# Fitting an antibody to a thioredoxin family protein

How can an antibody cover nonpolar side chains without stranding the charged and polar groups beside them? That is the problem at this site on a thioredoxin family protein from Mycoplasma sp. Ms02, where loops and a stretch of helix present a tryptophan and aliphatic residues among lysines and acids.

Target sequence: MIKEANEINVDVELSTGRKVLVFYANWCGNCNMYKPVLEEYSAKSGVDVIRANIDTEKELVKQFEVQSIPATFIFENGRRVKNFLGYKPLSELETLNPVEACDICNLAIECYCKQC

Starting antibody Fv, heavy and light chains: VH: QVQLTESGPGLVAPSQSLSITCTVSGFSLTDDSVHWVRQPPGKGLEWLVVILYIGMKVYNSALKSRLSISKDNSKSQVFLKMNSLQTDDTAMYYCAREMDMDYWGQGTTLTVSS VL: DIELTQSPATLSVTPGDSVSLSCRASQSVEKVLHWYQQKSHESPRLLIKYASELESGIPSRFSGSGSGTDFTLSINSVETEDFGMYFCQQGYNAPLTFGGGTKLEIK

Backbone model:
Amino acid sequence: MIKEANEINVDVELSTGRKVLVFYANWCGNCNMYKPVLEEYSAKSGVDVIRANIDTEKELVKQFEVQSIPATFIFENGRRVKNFLGYKPLSELETLNPVEACDICNLAIECYCKQC
Amino acid sequence: QVQLTESGPGLVAPSQSLSITCTVSGFSLTDDSVHWVRQPPGKGLEWLVVILYIGMKVYNSALKSRLSISKDNSKSQVFLKMNSLQTDDTAMYYCAREMDMDYWGQGTTLTVSS
Amino acid sequence: DIELTQSPATLSVTPGDSVSLSCRASQSVEKVLHWYQQKSHESPRLLIKYASELESGIPSRFSGSGSGTDFTLSINSVETEDFGMYFCQQGYNAPLTFGGGTKLEIK
């Protein structure tokens, strides 16, 4: 599910787990192509995607020093861990998922995946 | 308060280039985006280009090969260049503020004629 | 490109009449549609933003409605200063586009 960010909700929305923040505008062609990809990524990965419209959220744009759109920021538990510019296809977005501990649990997979 | 003022050459020969400047006051070019829009005599409005407050540029694809926009934030100026002028480029040229174009300059007339 | 079709092209009215101007988009622009007034030899003036939001300083006799593809500008009890051209404009997709205009003139 894709949510819309503002100054009030952004800190809470980004505070837990892996979150993907994307700056966009309605008139941006690359952003429009990116939206269905982000929806599919979120549905498949369970990672929440949060979008900030640069025409309305100018303070967020300044805080993140955004100079081009679409701009993507990856968070882990409220910490910015990666960012990049431009459209990314689903296959590239999927390479950004953390390797779950389950993938390295050759023995007792259920135990490791639950404890990671 | 908020004011935009266009300045340009007025009359230009075909095949030459247009250079026009939008000078703004009452707001910062780091806070608000600026558009160029033109209006041929007695006709409707045509959007040309926007330069965003963040510096990103978005061109009307029909004119992109001939247009160039830039700005100088410290001088509060936005610059439009248009190459390979033809007589049908004759129009009033406006700059306008923000995505909803809430403030417009008075316009500057360009006549392209031999 | 999103084409905006305004109708009627010309609307002749007597001061005091109430009128509606139509703008139809070739595809949905959601609510990202703005209305401008342009009097002879003047720059356009923003009246309504985002389909229905009255711009500060614009008289309350102006109102806007619509969403998606069909939009209406309404003027309740036209005054003599209201005569001129009216344009709609979509800001939903680049290139940003304007309608062809409706001329409001005295009957």

All structures and binding outcomes here come from computation, not experiment. Numbering runs sequentially along each chain. Each variant is made from, and compared with, the best design so far, called the template.

## 1. Heavy D31E + heavy Y53F + light L96F

Heavy Asp31 forms a salt bridge with target Lys62 and a backbone hydrogen bond to Lys58. Heavy Tyr53 lies against target Lys58 and Val61 and hydrogen-bonds to the Ile54 backbone. Light Leu96 grazes target Trp27. How would this variant fare against the template?

Result: Likely far worse, so the template stays. No reliable binding arrangement emerges. Phenylalanine lacks tyrosine's hydrogen-bonding hydroxyl, a plausible cost, but either larger side chain elsewhere could also interfere.

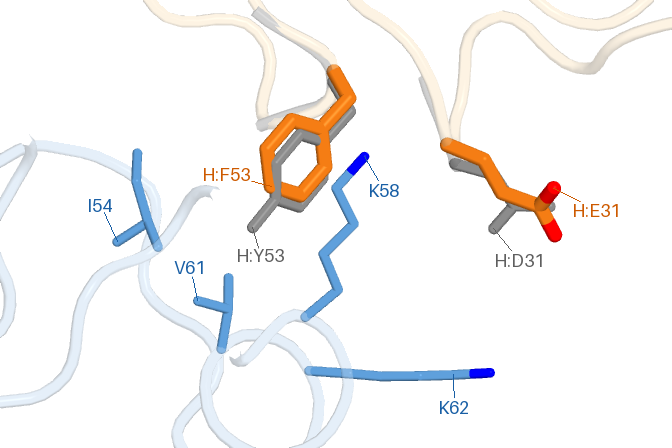
Heavy Y53F and D31E near target Ile54, Lys58, Val61 and Lys62, with old side chains gray, new ones orange and target residues blue. In every panel, a dashed line is a polar contact in that particular model; the text counts only contacts that most of the models share.

## 2. Heavy E98W

Heavy Glu98, in CDR-H3, forms a salt bridge with target Lys58. Where does a variant with tryptophan here stand relative to the template?

Result: Far behind in predicted binding, and the change is dropped. The complex cannot be modelled with confidence. The charge is gone, but the likelier difficulty is fitting a bulky indole beside the lysine.

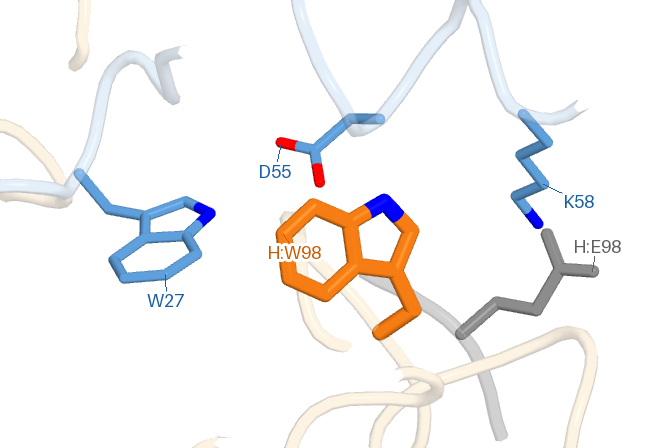
Heavy E98W with target Trp27, Asp55 and Lys58.

## 3. Heavy D32R + light Y92V + light N93T

Heavy Asp32 also pairs with target Lys58. Light Tyr92 rests on target Asn26 and shares a backbone hydrogen bond with Trp27, while light Asn93 hydrogen-bonds to target Asn32. Do these changes improve recognition?

Result: No, predicted recognition worsens greatly, and the template stands. The antibody's placement becomes uncertain. Arginine would repel the lysine that aspartate attracts, making D32R the natural suspect, though it is not tested alone.

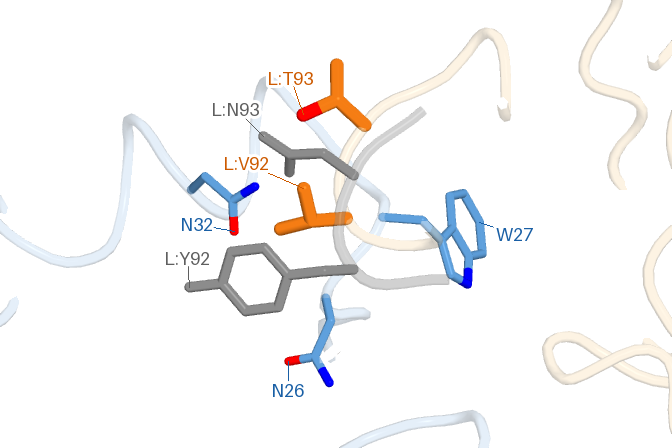
Light Y92V and N93T with target Asn26, Trp27 and Asn32.

## 4. Heavy I54F + light K31E + light N93H

Heavy Ile54, in CDR-H2, touches target Gln67. Light Lys31 has no consistent target contact, and light Asn93 hydrogen-bonds to target Asn32. How would the antibody fare with these replacements?

Result: Likely better, and this variant becomes the template. Heavy Phe54 spreads across target Ile54, Val61, Val66 and Gln67, and heavy Met56 gains contact with target Ser68. Light His93 keeps the hydrogen bond, while light Glu31 still has no partner. Covering a largely nonpolar patch with a ring plausibly explains the gain, although the changes arrive together.

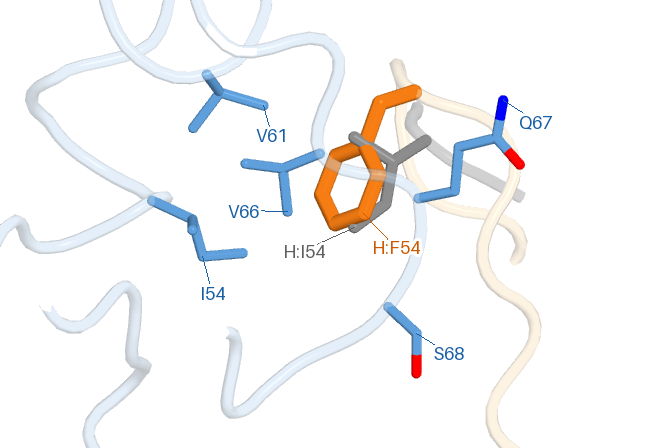
Heavy I54F with target Ile54, Val61, Val66, Gln67 and Ser68.

## 5. Heavy T30Q

Heavy Thr30, in CDR-H1, only brushes target Lys62. Where does the glutamine variant stand?

Result: About level in predicted binding, so threonine stays. Heavy Gln30 finds no lasting contact. Exchanging polar side chains at the rim probably gains and loses little.

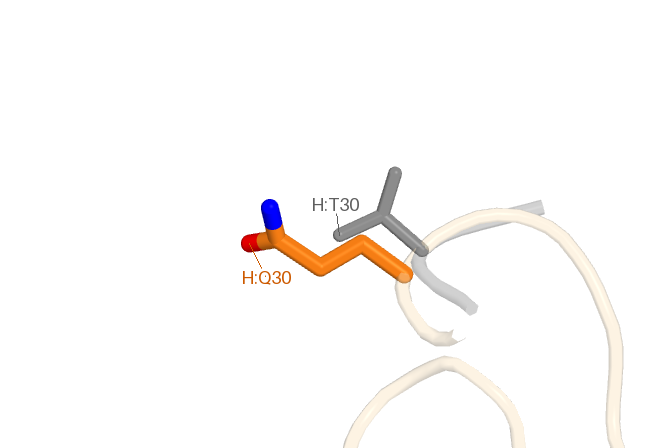
Heavy T30Q, with no target residue close enough to be drawn.

## 6. Heavy S33D + heavy V58E + light G91W

Heavy Ser33 makes no regular target contact. Heavy Val58 leans on target Trp27, which light Gly91 scarcely reaches. Does this combination improve recognition?

Result: Yes, predicted recognition improves, and all three changes enter the template. Light Trp91 now lies against target Trp27. Heavy Glu58 keeps its contact with that ring, while heavy Met99 loses its own. Heavy Asp33 sits near target Asp55, a potentially repulsive pairing. The added aromatic contact may outweigh this cost, but no change can be credited individually.

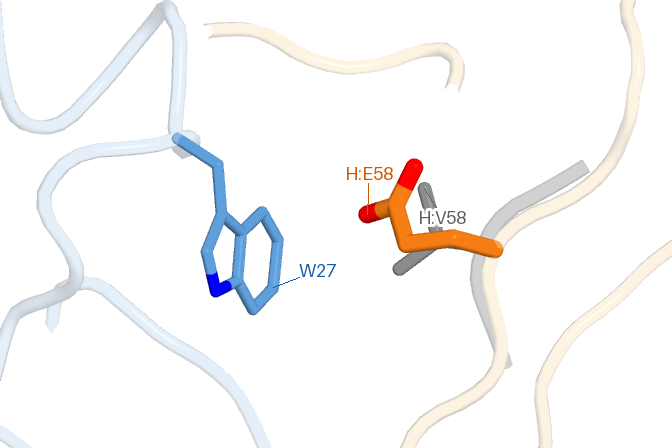
Heavy V58E beside target Trp27.

## 7. Heavy T30W + heavy D31K + heavy D33K

In this template, heavy Thr30 makes a backbone hydrogen bond to target Lys62. Heavy Asp31 engages target Lys58 and Lys62, and heavy Asp33 neighbors the like-charged target Asp55. How would this variant fare?

Result: Likely far worse, and it is set aside. No dependable complex is predicted. Heavy Lys33 might suit target Asp55, but replacing two acids with bases near the target's lysines probably creates repulsion. The tryptophan's bulk may contribute too.

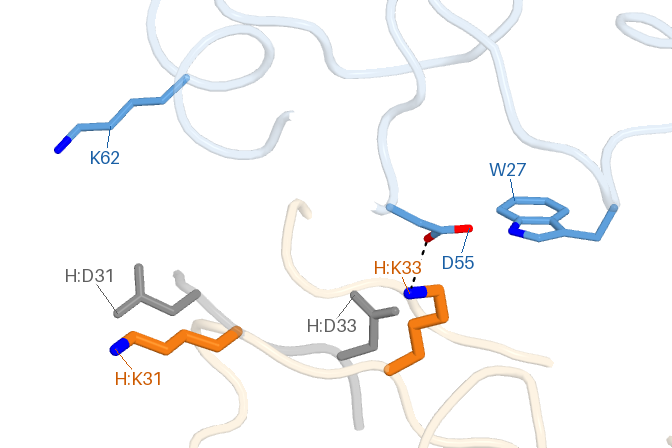
Heavy D31K and D33K with target Trp27, Asp55 and Lys62.

## 8. Heavy T30E + heavy M56S + light A94M

Heavy Thr30 has its backbone bond to target Lys62, and heavy Met56 covers target Ser68 and Ile69. Light Ala94 shares a backbone hydrogen bond with target Trp27. Where does this variant stand?

Result: Behind in predicted binding, leaving the template unchanged. Heavy Glu30 merely skims target Lys62, and heavy Ser56 hardly reaches target Gln67. Light Met94 touches target Trp27 without the backbone bond. Heavy Met99 regains Trp27, but light His93 loses its bond to target Asn32. The lost hydrogen bonds and uncovered Ile69 could each contribute.

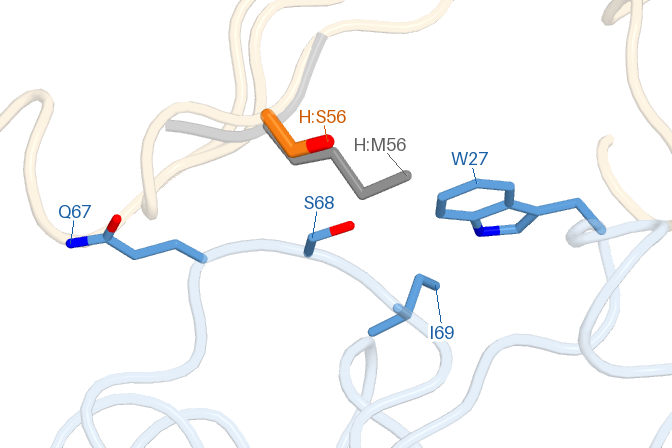
Heavy M56S with target Trp27, Gln67, Ser68 and Ile69.

## 9. Light Y92N

Light Tyr92, in CDR-L3, now holds the target through a backbone-to-backbone hydrogen bond with Trp27. Does asparagine improve recognition?

Result: Yes, predicted recognition improves, and light Asn92 joins the template. The backbone bond persists, while light His93 loses its bond to target Asn32. These contacts do not explain the gain. Perhaps a smaller polar residue is easier to accommodate where the main chain does the work.

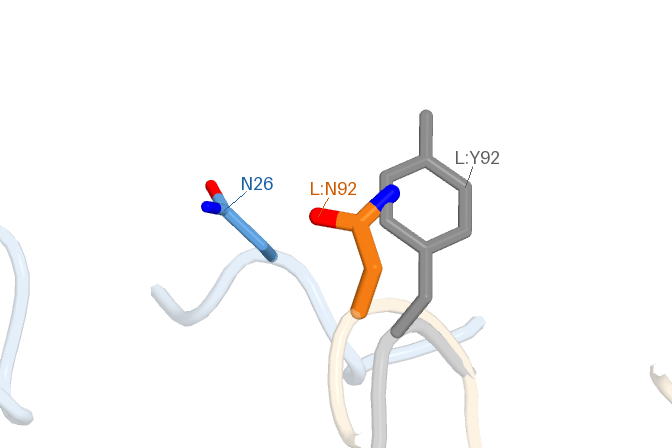
Light Y92N beside target Asn26.

## 10. Heavy E98D

Heavy Glu98 still pairs with target Lys58. How would the antibody fare with a shorter acid here?

Result: Likely on par with the template, which keeps glutamate. Heavy Asp98 preserves the salt bridge, and heavy Met56 gains contact with target Trp27. The flexible lysine can probably reach either acid.

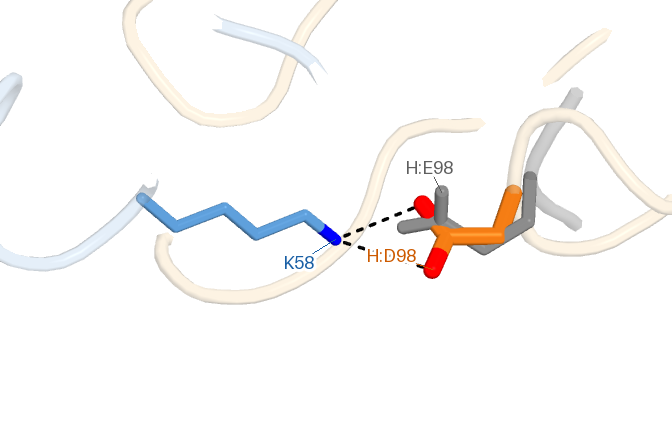
Heavy E98D beside target Lys58.

## 11. Heavy E98T

Threonine replaces the same partner of target Lys58 with a small, neutral side chain. Where does this variant stand?

Result: Roughly level in predicted binding, and glutamate again stays. Heavy Thr98 has no stable target contact, so this salt bridge appears dispensable, perhaps because heavy Asp32 also serves Lys58. This suggests that tryptophan's trouble in variant 2 is size more than lost charge.

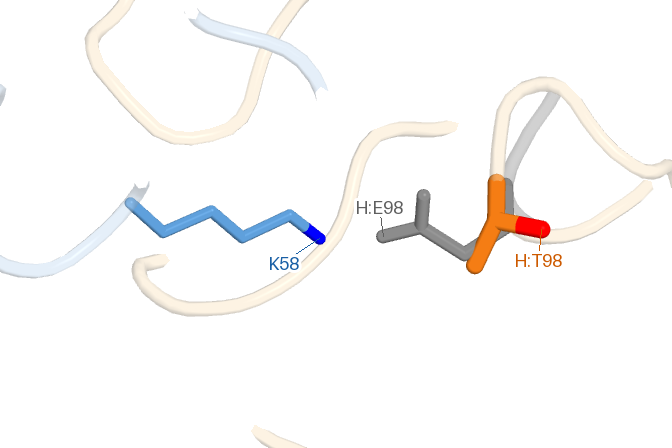
Heavy E98T near target Lys58.

## 12. Heavy M56R + heavy M99K + light A94L

Heavy Met56 lies over target Ser68 and Ile69, and heavy Met99 against target Asp55. Light Ala94 both touches target Trp27 and bonds to its backbone. Do these changes improve recognition?

Result: No, predicted recognition worsens sharply, and none is kept. Heavy Arg56 touches target Trp27 and Ile69 and hydrogen-bonds to the latter's backbone. Heavy Lys99 meets Trp27 and forms a salt bridge with target Asp55, which light Trp91 now touches too. However, light Leu94 rests on Trp27 without the backbone bond, and heavy Phe54 loses target Val66. Those losses, or the cost of partly burying new charges, may outweigh the added contacts.

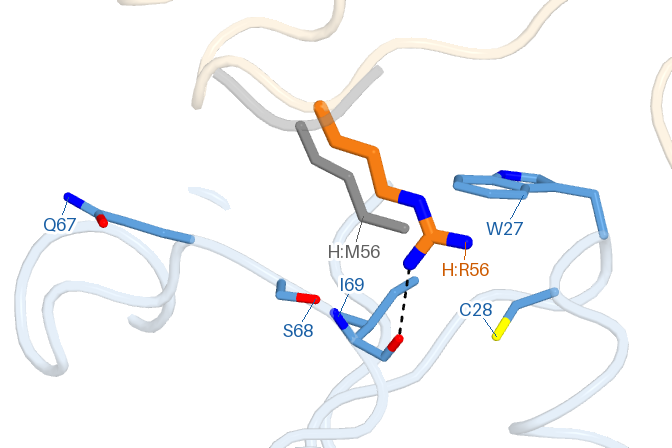
Heavy M56R with target Trp27, Gln67, Ser68 and Ile69.

## 13. Heavy F54Y

Heavy Phe54 sits against target Ile54, Val61, Val66 and Gln67. How would the antibody fare with a hydroxyl added to this ring?

Result: Likely far worse, so phenylalanine remains. Heavy Tyr54 touches the same residues, so the contacts alone give no explanation. Its hydroxyl may crowd this nonpolar patch or lose its water without finding a hydrogen-bond partner.

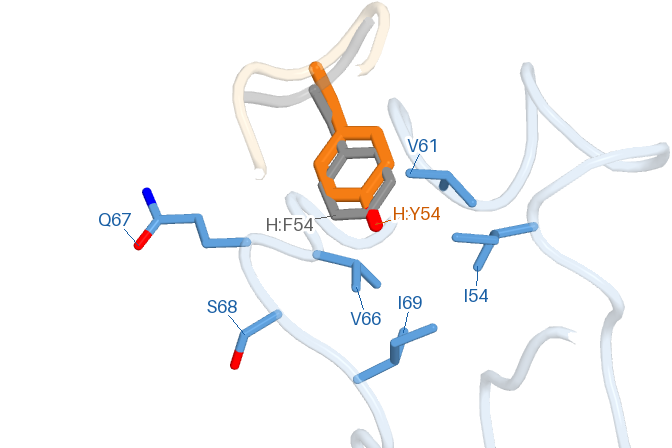
Heavy F54Y with target Ile54, Val61, Val66 and Gln67.

## 14. Heavy D31Q + heavy F54Q + light N92H

Heavy Asp31 engages target Lys58 and Lys62, heavy Phe54 covers the patch around target Val61, and light Asn92 bonds to the target Trp27 backbone. Where does this variant stand?

Result: Far behind in predicted binding, and the template holds. Heavy Gln31 keeps the backbone bond to target Lys58 but loses the salt bridge, and heavy Thr30 loses its bond to target Lys62. Heavy Gln54 only grazes the patch. Light His92 retains its backbone bond and adds contact with target Asn26, while heavy Met56 picks up target Trp27. The weakened hold on Lys62 and the patch probably dominates.

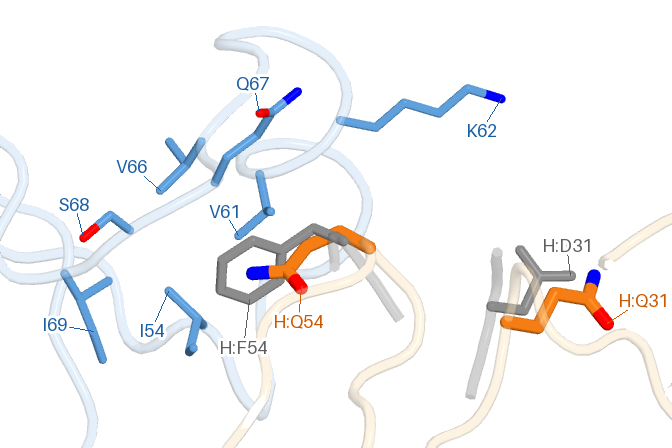
Heavy F54Q and D31Q with target Ile54, Val61, Lys62, Val66 and Gln67.

## 15. Light H93Y

Light His93 now makes only glancing contact with target Trp27. Does tyrosine improve recognition?

Result: No, predicted recognition is essentially unaffected, and histidine stays. Light Tyr93 just brushes target Trp27 and Asn32, while heavy Met99 loses contact with target Asp55. Neither ring seems close enough to contribute much.

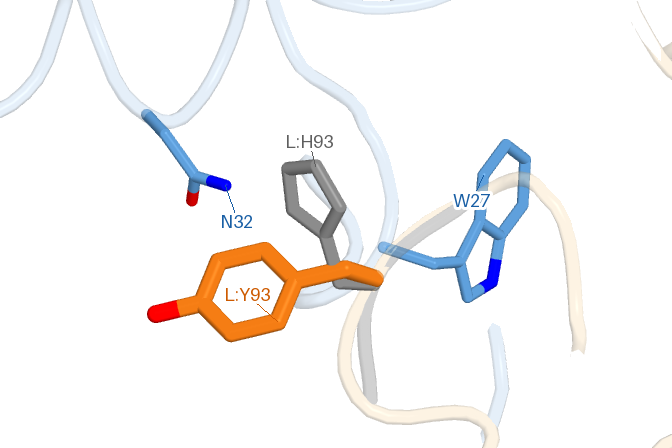
Light H93Y with target Trp27 and Asn32.

## What this target wants from a binder

The best design is variant 9, which carries heavy S33D + I54F + V58E and light K31E + G91W + Y92N + N93H. Its interface is modelled with confidence, and it is predicted to bind far better than the starting antibody.

Final sequence: VH: QVQLTESGPGLVAPSQSLSITCTVSGFSLTDDDVHWVRQPPGKGLEWLVVILYFGMKEYNSALKSRLSISKDNSKSQVFLKMNSLQTDDTAMYYCAREMDMDYWGQGTTLTVSS VL: DIELTQSPATLSVTPGDSVSLSCRASQSVEEVLHWYQQKSHESPRLLIKYASELESGIPSRFSGSGSGTDFTLSINSVETEDFGMYFCQQWNHAPLTFGGGTKLEIK

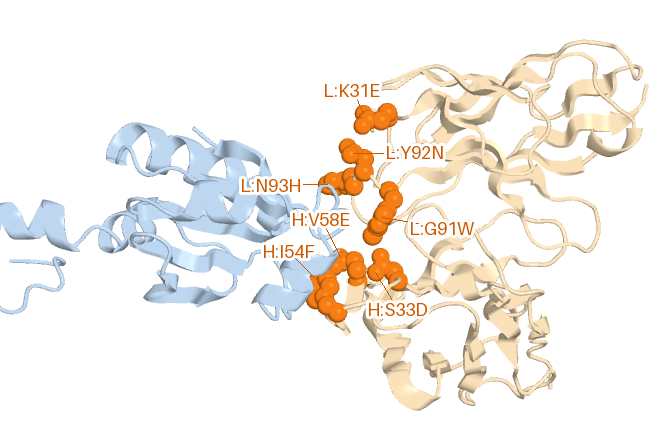
The whole final complex, with the target pale blue, the binder pale orange and side chains that differ from the start as orange spheres.

The predictions favor a nonpolar ring at heavy 54, covering target Ile54, Val61 and Val66. Beside it, they favor keeping heavy Tyr53, with its hydrogen bond, and heavy Met56 over target Ile69. Acids at heavy 31 and 32 complement target Lys62 and Lys58. Heavy 98 accepts either acid or threonine.

Around target Trp27, the favored design offers heavy Leu52, heavy Glu58 and light Trp91 for side-chain contact, with backbone hydrogen bonds from small residues, light Asn92 and Ala94. Light 93 appears more tolerant.

The clearest things to avoid, by prediction, are tyrosine at heavy 54 and tryptophan at heavy 98. Combined changes also argue, less decisively, against positive charge facing the target's lysines, glutamine at heavy 54 and larger side chains at light 94.